Interviewer: The target is an arsenate reductase from a Xanthomonadales bacterium, and the binder is an antibody Fv.

Target: MLTVYGIKQCDTCRKALKWLEAQGIDHRFHDFRVDGLSADLLQNWLGSPYAGKVVNRRSTTWRQLSDEQRQLEGAELVELLLERPTLIKRPVFTRDEIVAIGFKPAELAEL

Starting design: VH: EVQLVESGGGLVQPGGSLRLSCAASGFTFDFLKMSWVRQAPGKGLEWVATISFDGSAKYYLDSVKGRFTISRDSSKNTLYLQMNSLRAEDTAVYYCAPTGGSSFAYWGQGTLVTVSS VL: DIQMTQSPSSLSASVGDRVTITCKASQNLYSFLAWYQQKPGKAPKTLIYLASNLHTGVPSRFSGSGSGTDFTLTISSLQPEDFATYFCLQFANSRWTFGQGTKVEIK

Where is the site?

Designer: It covers helices and loops from Ala39 to Arg57 and from Arg70 to Glu79. Antibody residues carry VH or VL, numbered sequentially along each chain; the others are the target's. Every structure and binding effect here is a computed prediction, not a measurement.

Interviewer: What does VH Y59R do?

Designer: Predicted binding is essentially unchanged. In CDR-H2, tyrosine grazes Gln71 and Glu73, while arginine grazes only Gln71, forming no salt bridge. VL Ser94 loses its hydrogen bond to Glu73. The starting sequence remains the working design.

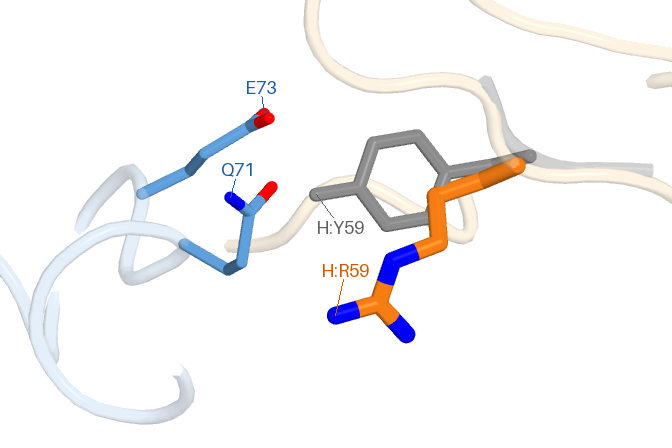
VH Y59R near Gln71 and Glu73, with the old side chain gray, the new one orange and target residues blue. In every panel, a dashed line is a polar contact in that particular model; only those that persist from model to model count as bonds in the text.

Interviewer: And VH F31L/VL F32R?

Designer: Predicted binding is reduced, with no reliable pose. VH Phe31 had touched Lys53 and bonded to the Gly52 backbone; VL Phe32 had packed against Gln43, Leu46, Gly74, Ala75 and Val78. That largely nonpolar patch may suit arginine poorly, but either edit could be responsible.

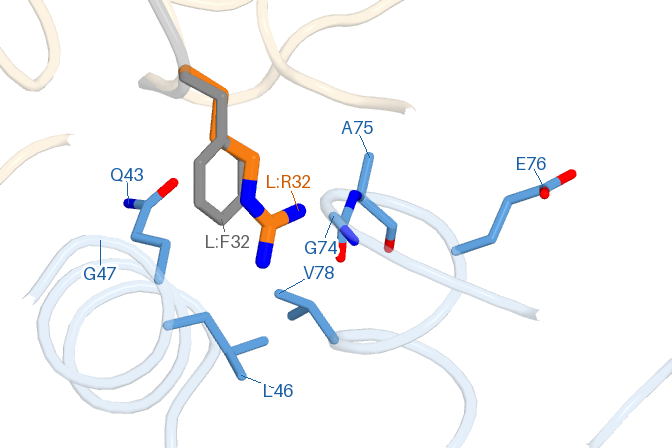
VL F32R overlaid on the earlier pose, near Gln43, Leu46, Gly74, Ala75 and Val78.

Interviewer: What about VH S52M/S103P?

Designer: This candidate improves predicted binding and becomes the working design. Neither serine had a steady contact. VH Met52 now brushes Glu73, while VH Pro103 stays off the target. Proline might stiffen CDR-H3, but neither edit can be credited alone.

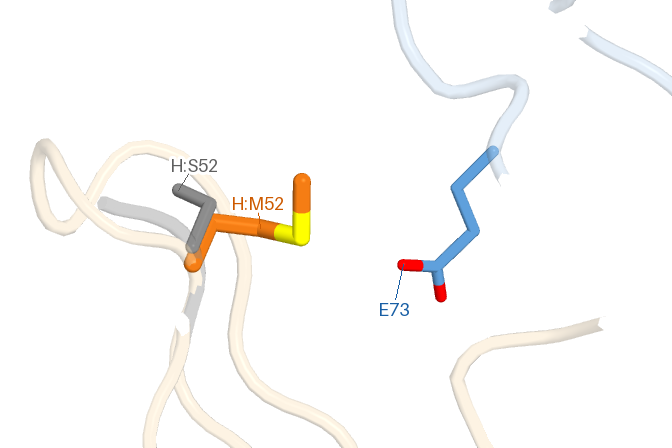
VH S52M beside Glu73.

Interviewer: How does VH K33S fare?

Designer: Predicted binding is greatly improved, so it carries forward. In CDR-H1, lysine's packing and salt bridge with Glu73 give way to a serine hydrogen bond. VH Phe31 gains Pro49 and Tyr50, and VH Met52 gains Gln71, although VL Tyr30 loses its Gln43 packing and Glu79 hydrogen bond. The shorter side chain probably lets its neighbors settle closer.

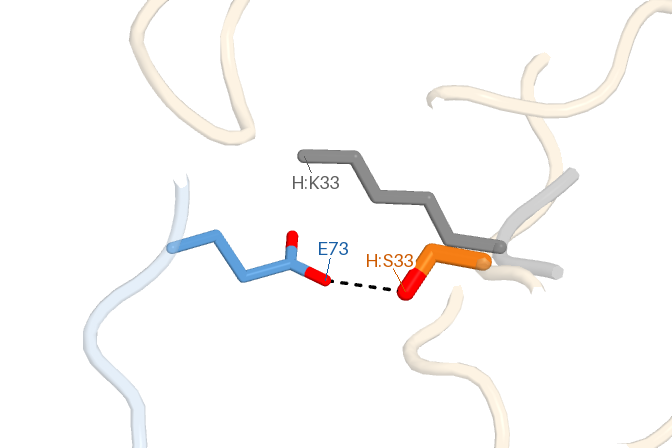
VH K33S beside Glu73.

Interviewer: What happens with VH L32G?

Designer: It reduces predicted binding. Leucine packed against Pro49, which glycine cannot reach, and VH Gly101 loses its backbone bonds to Gly47 and Ser48. New hydrogen bonds, from VH Ser102 to Gly47 and VL Tyr30 to Glu79, apparently do not compensate.

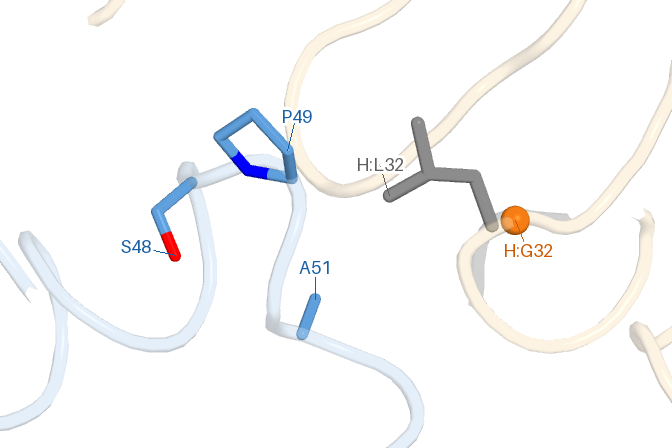
VH L32G near Ser48, Pro49 and Ala51.

Interviewer: And VL S31N/A92G?

Designer: Predicted binding is reduced. VL Asn31 keeps the backbone bond to Gln43, trading serine's other hydrogen bond for packing there and a bond to Asn44. VL Gly92 keeps the backbone bond to Ala75. VH Tyr59 gains Glu73 and VL Tyr30 regains Gln43, but VH Phe31, Ser33 and Met52 lose links to Gly52, Glu73 and Gln71, respectively. The edits' effects cannot be separated.

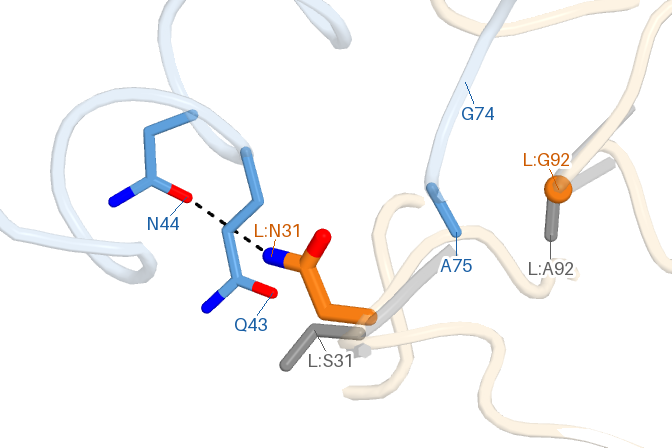
VL S31N/A92G near Gln43, Asn44, Gly74 and Ala75.

Interviewer: What does VL S94G do?

Designer: Predicted binding is sharply reduced, and the pose becomes uncertain. This CDR-L3 serine hydrogen-bonded to Glu73. That bond also vanished with VH Y59R at no evident cost, so glycine's flexibility may contribute too.

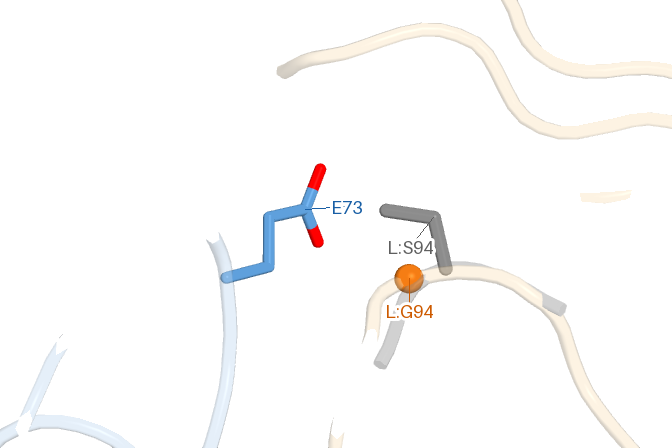
VL S94G beside Glu73.

Interviewer: How about VL L29F?

Designer: It greatly reduces predicted binding, leaving no dependable pose. Leucine only grazed Ala75, so contacts explain little. It may support CDR-L1 from within, where a ring could fit badly.

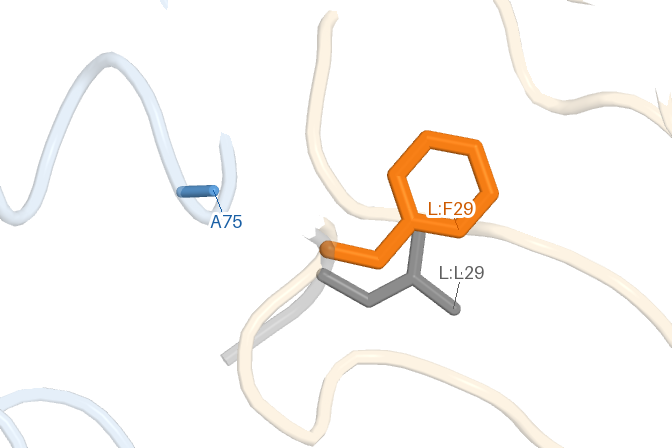
VL L29F near Ala75.

Interviewer: And VL L29E?

Designer: Again predicted binding is much reduced and the pose unresolved. With both a ring and a charge disfavored, leucine's shape and hydrophobicity seem more important than its faint touch on Ala75.

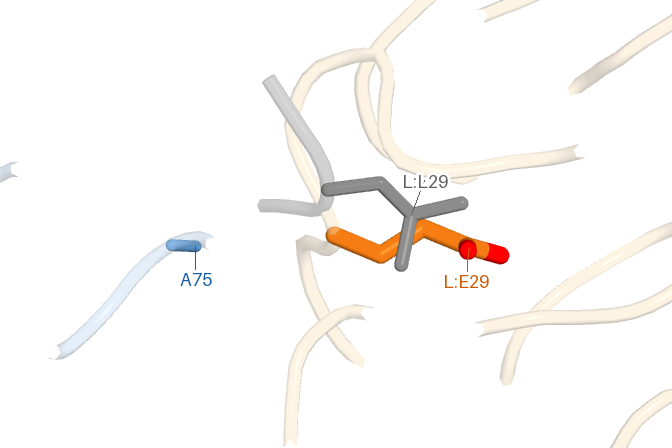
VL L29E near Ala75.

Interviewer: What comes of VH S102T?

Designer: A large reduction in predicted binding. Both residues merely brush Gly47 from CDR-H3. VH Phe31 loses Pro49 while VL Tyr30 regains Gln43, which hardly explains so large an effect.

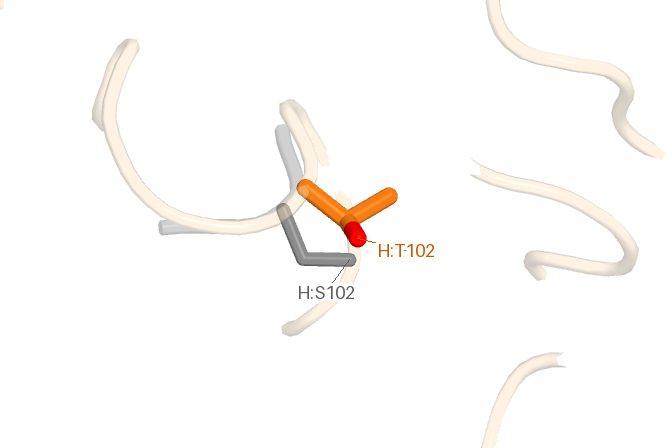
VH S102T, with no target residue close enough to draw.

Interviewer: What about VH S33W?

Designer: Predicted binding is strongly reduced, with no trustworthy pose. Tryptophan replaces the small hydroxyl that bonded to Glu73, and probably crowds that spot.

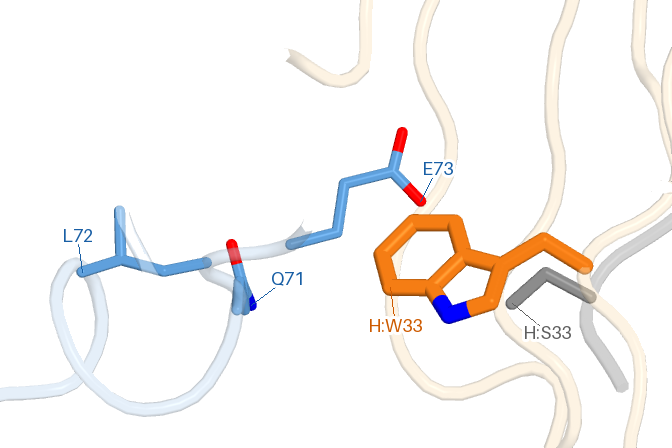
VH S33W near Gln71, Leu72 and Glu73.

Interviewer: And VH F31Y/VL A92F?

Designer: Together they greatly reduce predicted binding, and no clear pose emerges. VH Phe31 had packed on Pro49, Tyr50 and Lys53 and bonded to Gly52; VL Ala92 had bonded to Ala75. The added hydroxyl or the added ring could disrupt these close fits.

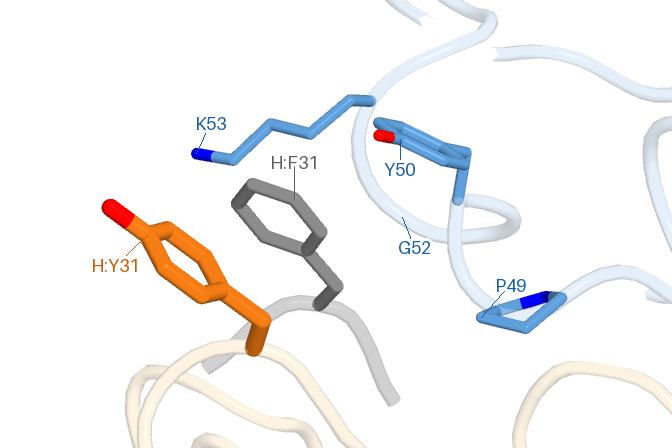
VH F31Y overlaid on the earlier pose, near Pro49, Tyr50, Gly52 and Lys53.

Interviewer: What does VL A92R do?

Designer: Predicted binding is much reduced, without a settled pose. Alanine's backbone bond to Ala75 brings the chains close, probably leaving little room for a large side chain. Glycine kept that bond, whereas the phenylalanine candidate also lost its pose.

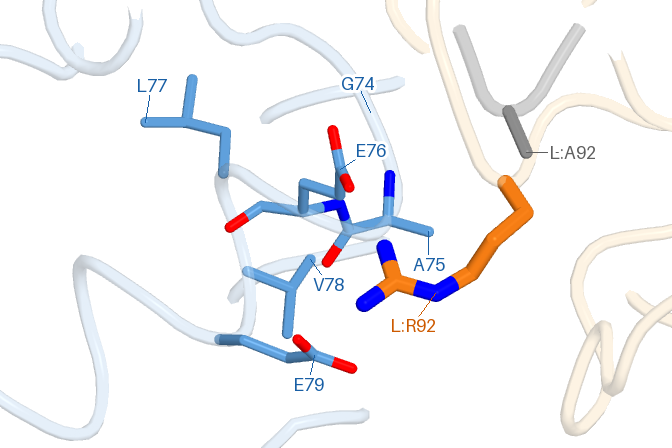
VL A92R overlaid on the earlier pose, near Gly74, Ala75, Glu76 and Glu79.

Interviewer: How does VH F104T fare?

Designer: Predicted binding is improved, making this the working design. This CDR-H3 phenylalanine touched Pro49 at the start but has no steady contact by now, and neither does threonine. VL Tyr30 regains its hydrogen bond to Glu79. The benefit is presumably indirect.

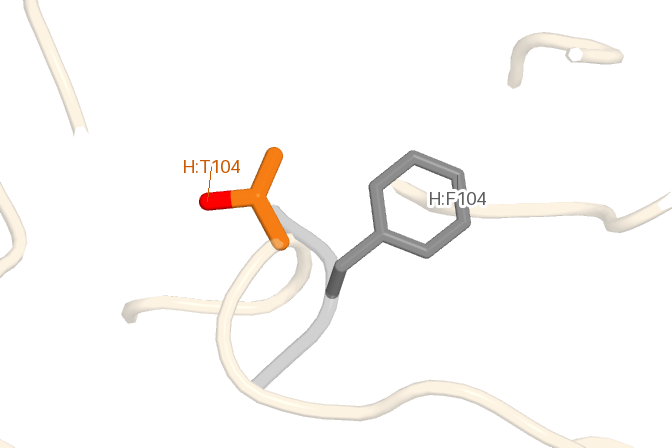
VH F104T, with no target residue close enough to draw.

Interviewer: And VH L32G on this background?

Designer: Once more it reduces predicted binding. Leucine's Pro49 contact disappears, and VH Phe31 loses Pro49 and Tyr50. Both glycine candidates suggest that leucine helps seat the heavy chain on this loop.

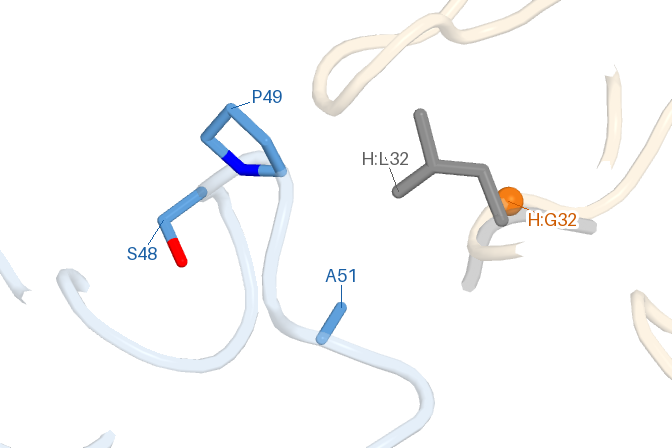
VH L32G near Ser48, Pro49 and Ala51.

Interviewer: What about VL F32G?

Designer: Predicted binding is severely reduced, and the pose is in doubt. Glycine removes the ring covering Gln43, Leu46, Gly74, Ala75 and Val78. Alongside the arginine candidate, this suggests that the patch needs hydrophobic bulk.

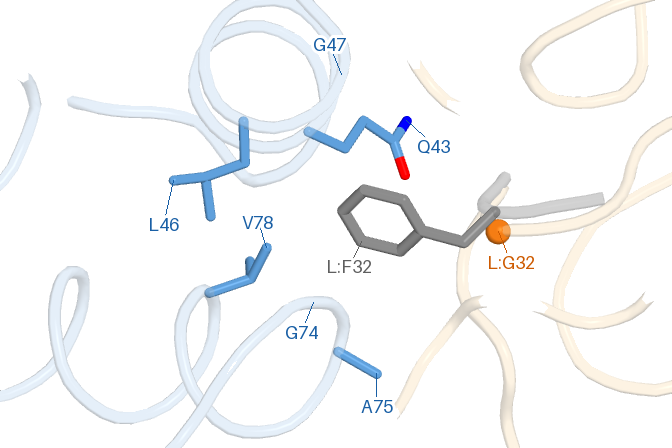
VL F32G overlaid on the earlier pose, near Gln43, Leu46, Gly74, Ala75 and Val78.

Interviewer: And VH S33Q/F53L?

Designer: The pair greatly reduces predicted binding. VH Gln33 only grazes Glu73, losing serine's hydrogen bond. VH Leu53 just brushes Arg57, where phenylalanine packed on both Gly52 and Arg57. VH Phe31 and Leu32 lose Pro49, and the Gly52 backbone bond goes. Either edit could be the cause.

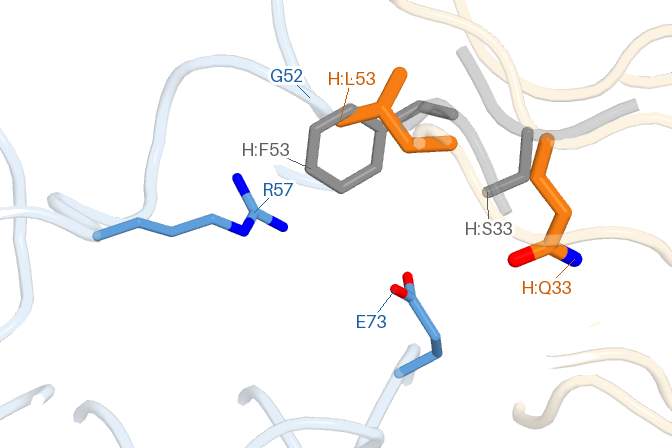
VH S33Q/F53L near Gly52, Arg57 and Glu73.

Interviewer: Which design is best overall?

Designer: The one carrying VH K33S/S52M/S103P/F104T, with VL untouched. Its predicted binding is greatly improved over the start, and its modelled interface is confident.

Final design: VH: EVQLVESGGGLVQPGGSLRLSCAASGFTFDFLSMSWVRQAPGKGLEWVATIMFDGSAKYYLDSVKGRFTISRDSSKNTLYLQMNSLRAEDTAVYYCAPTGGSPTAYWGQGTLVTVSS VL: DIQMTQSPSSLSASVGDRVTITCKASQNLYSFLAWYQQKPGKAPKTLIYLASNLHTGVPSRFSGSGSGTDFTLTISSLQPEDFATYFCLQFANSRWTFGQGTKVEIK

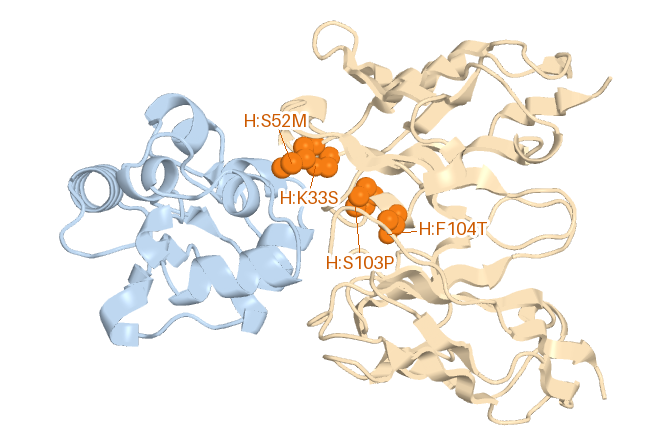
The whole final complex, with the target pale blue, the binder pale orange and the changed side chains as orange spheres.

Interviewer: What does this target want from a binder?

Designer: The predictions favor hydrophobic cover in two places. VL Phe32 lies against Leu46, Ala75 and Val78, with VL Tyr30 alongside bonding to Glu79. VH Phe31 and Leu32 cover Pro49, with VH Phe53 against Gly52 and Arg57.

At Glu73 they favor small hydroxyls, VH Ser33 and VL Ser94, even over a lysine salt bridge, with VH Met52 packing nearby. VL Ser31 bonds to Gln43, and the backbones of VH Phe31 and VL Ala92 bond to Gly52 and Ala75.

They also favor keeping VL Leu29 and VH Ser102, and threonine over phenylalanine at VH 104, despite little direct contact. The things to avoid are bulk at VH 33 or VL 92, and glycine at VH 32, VL 32 or VL 94.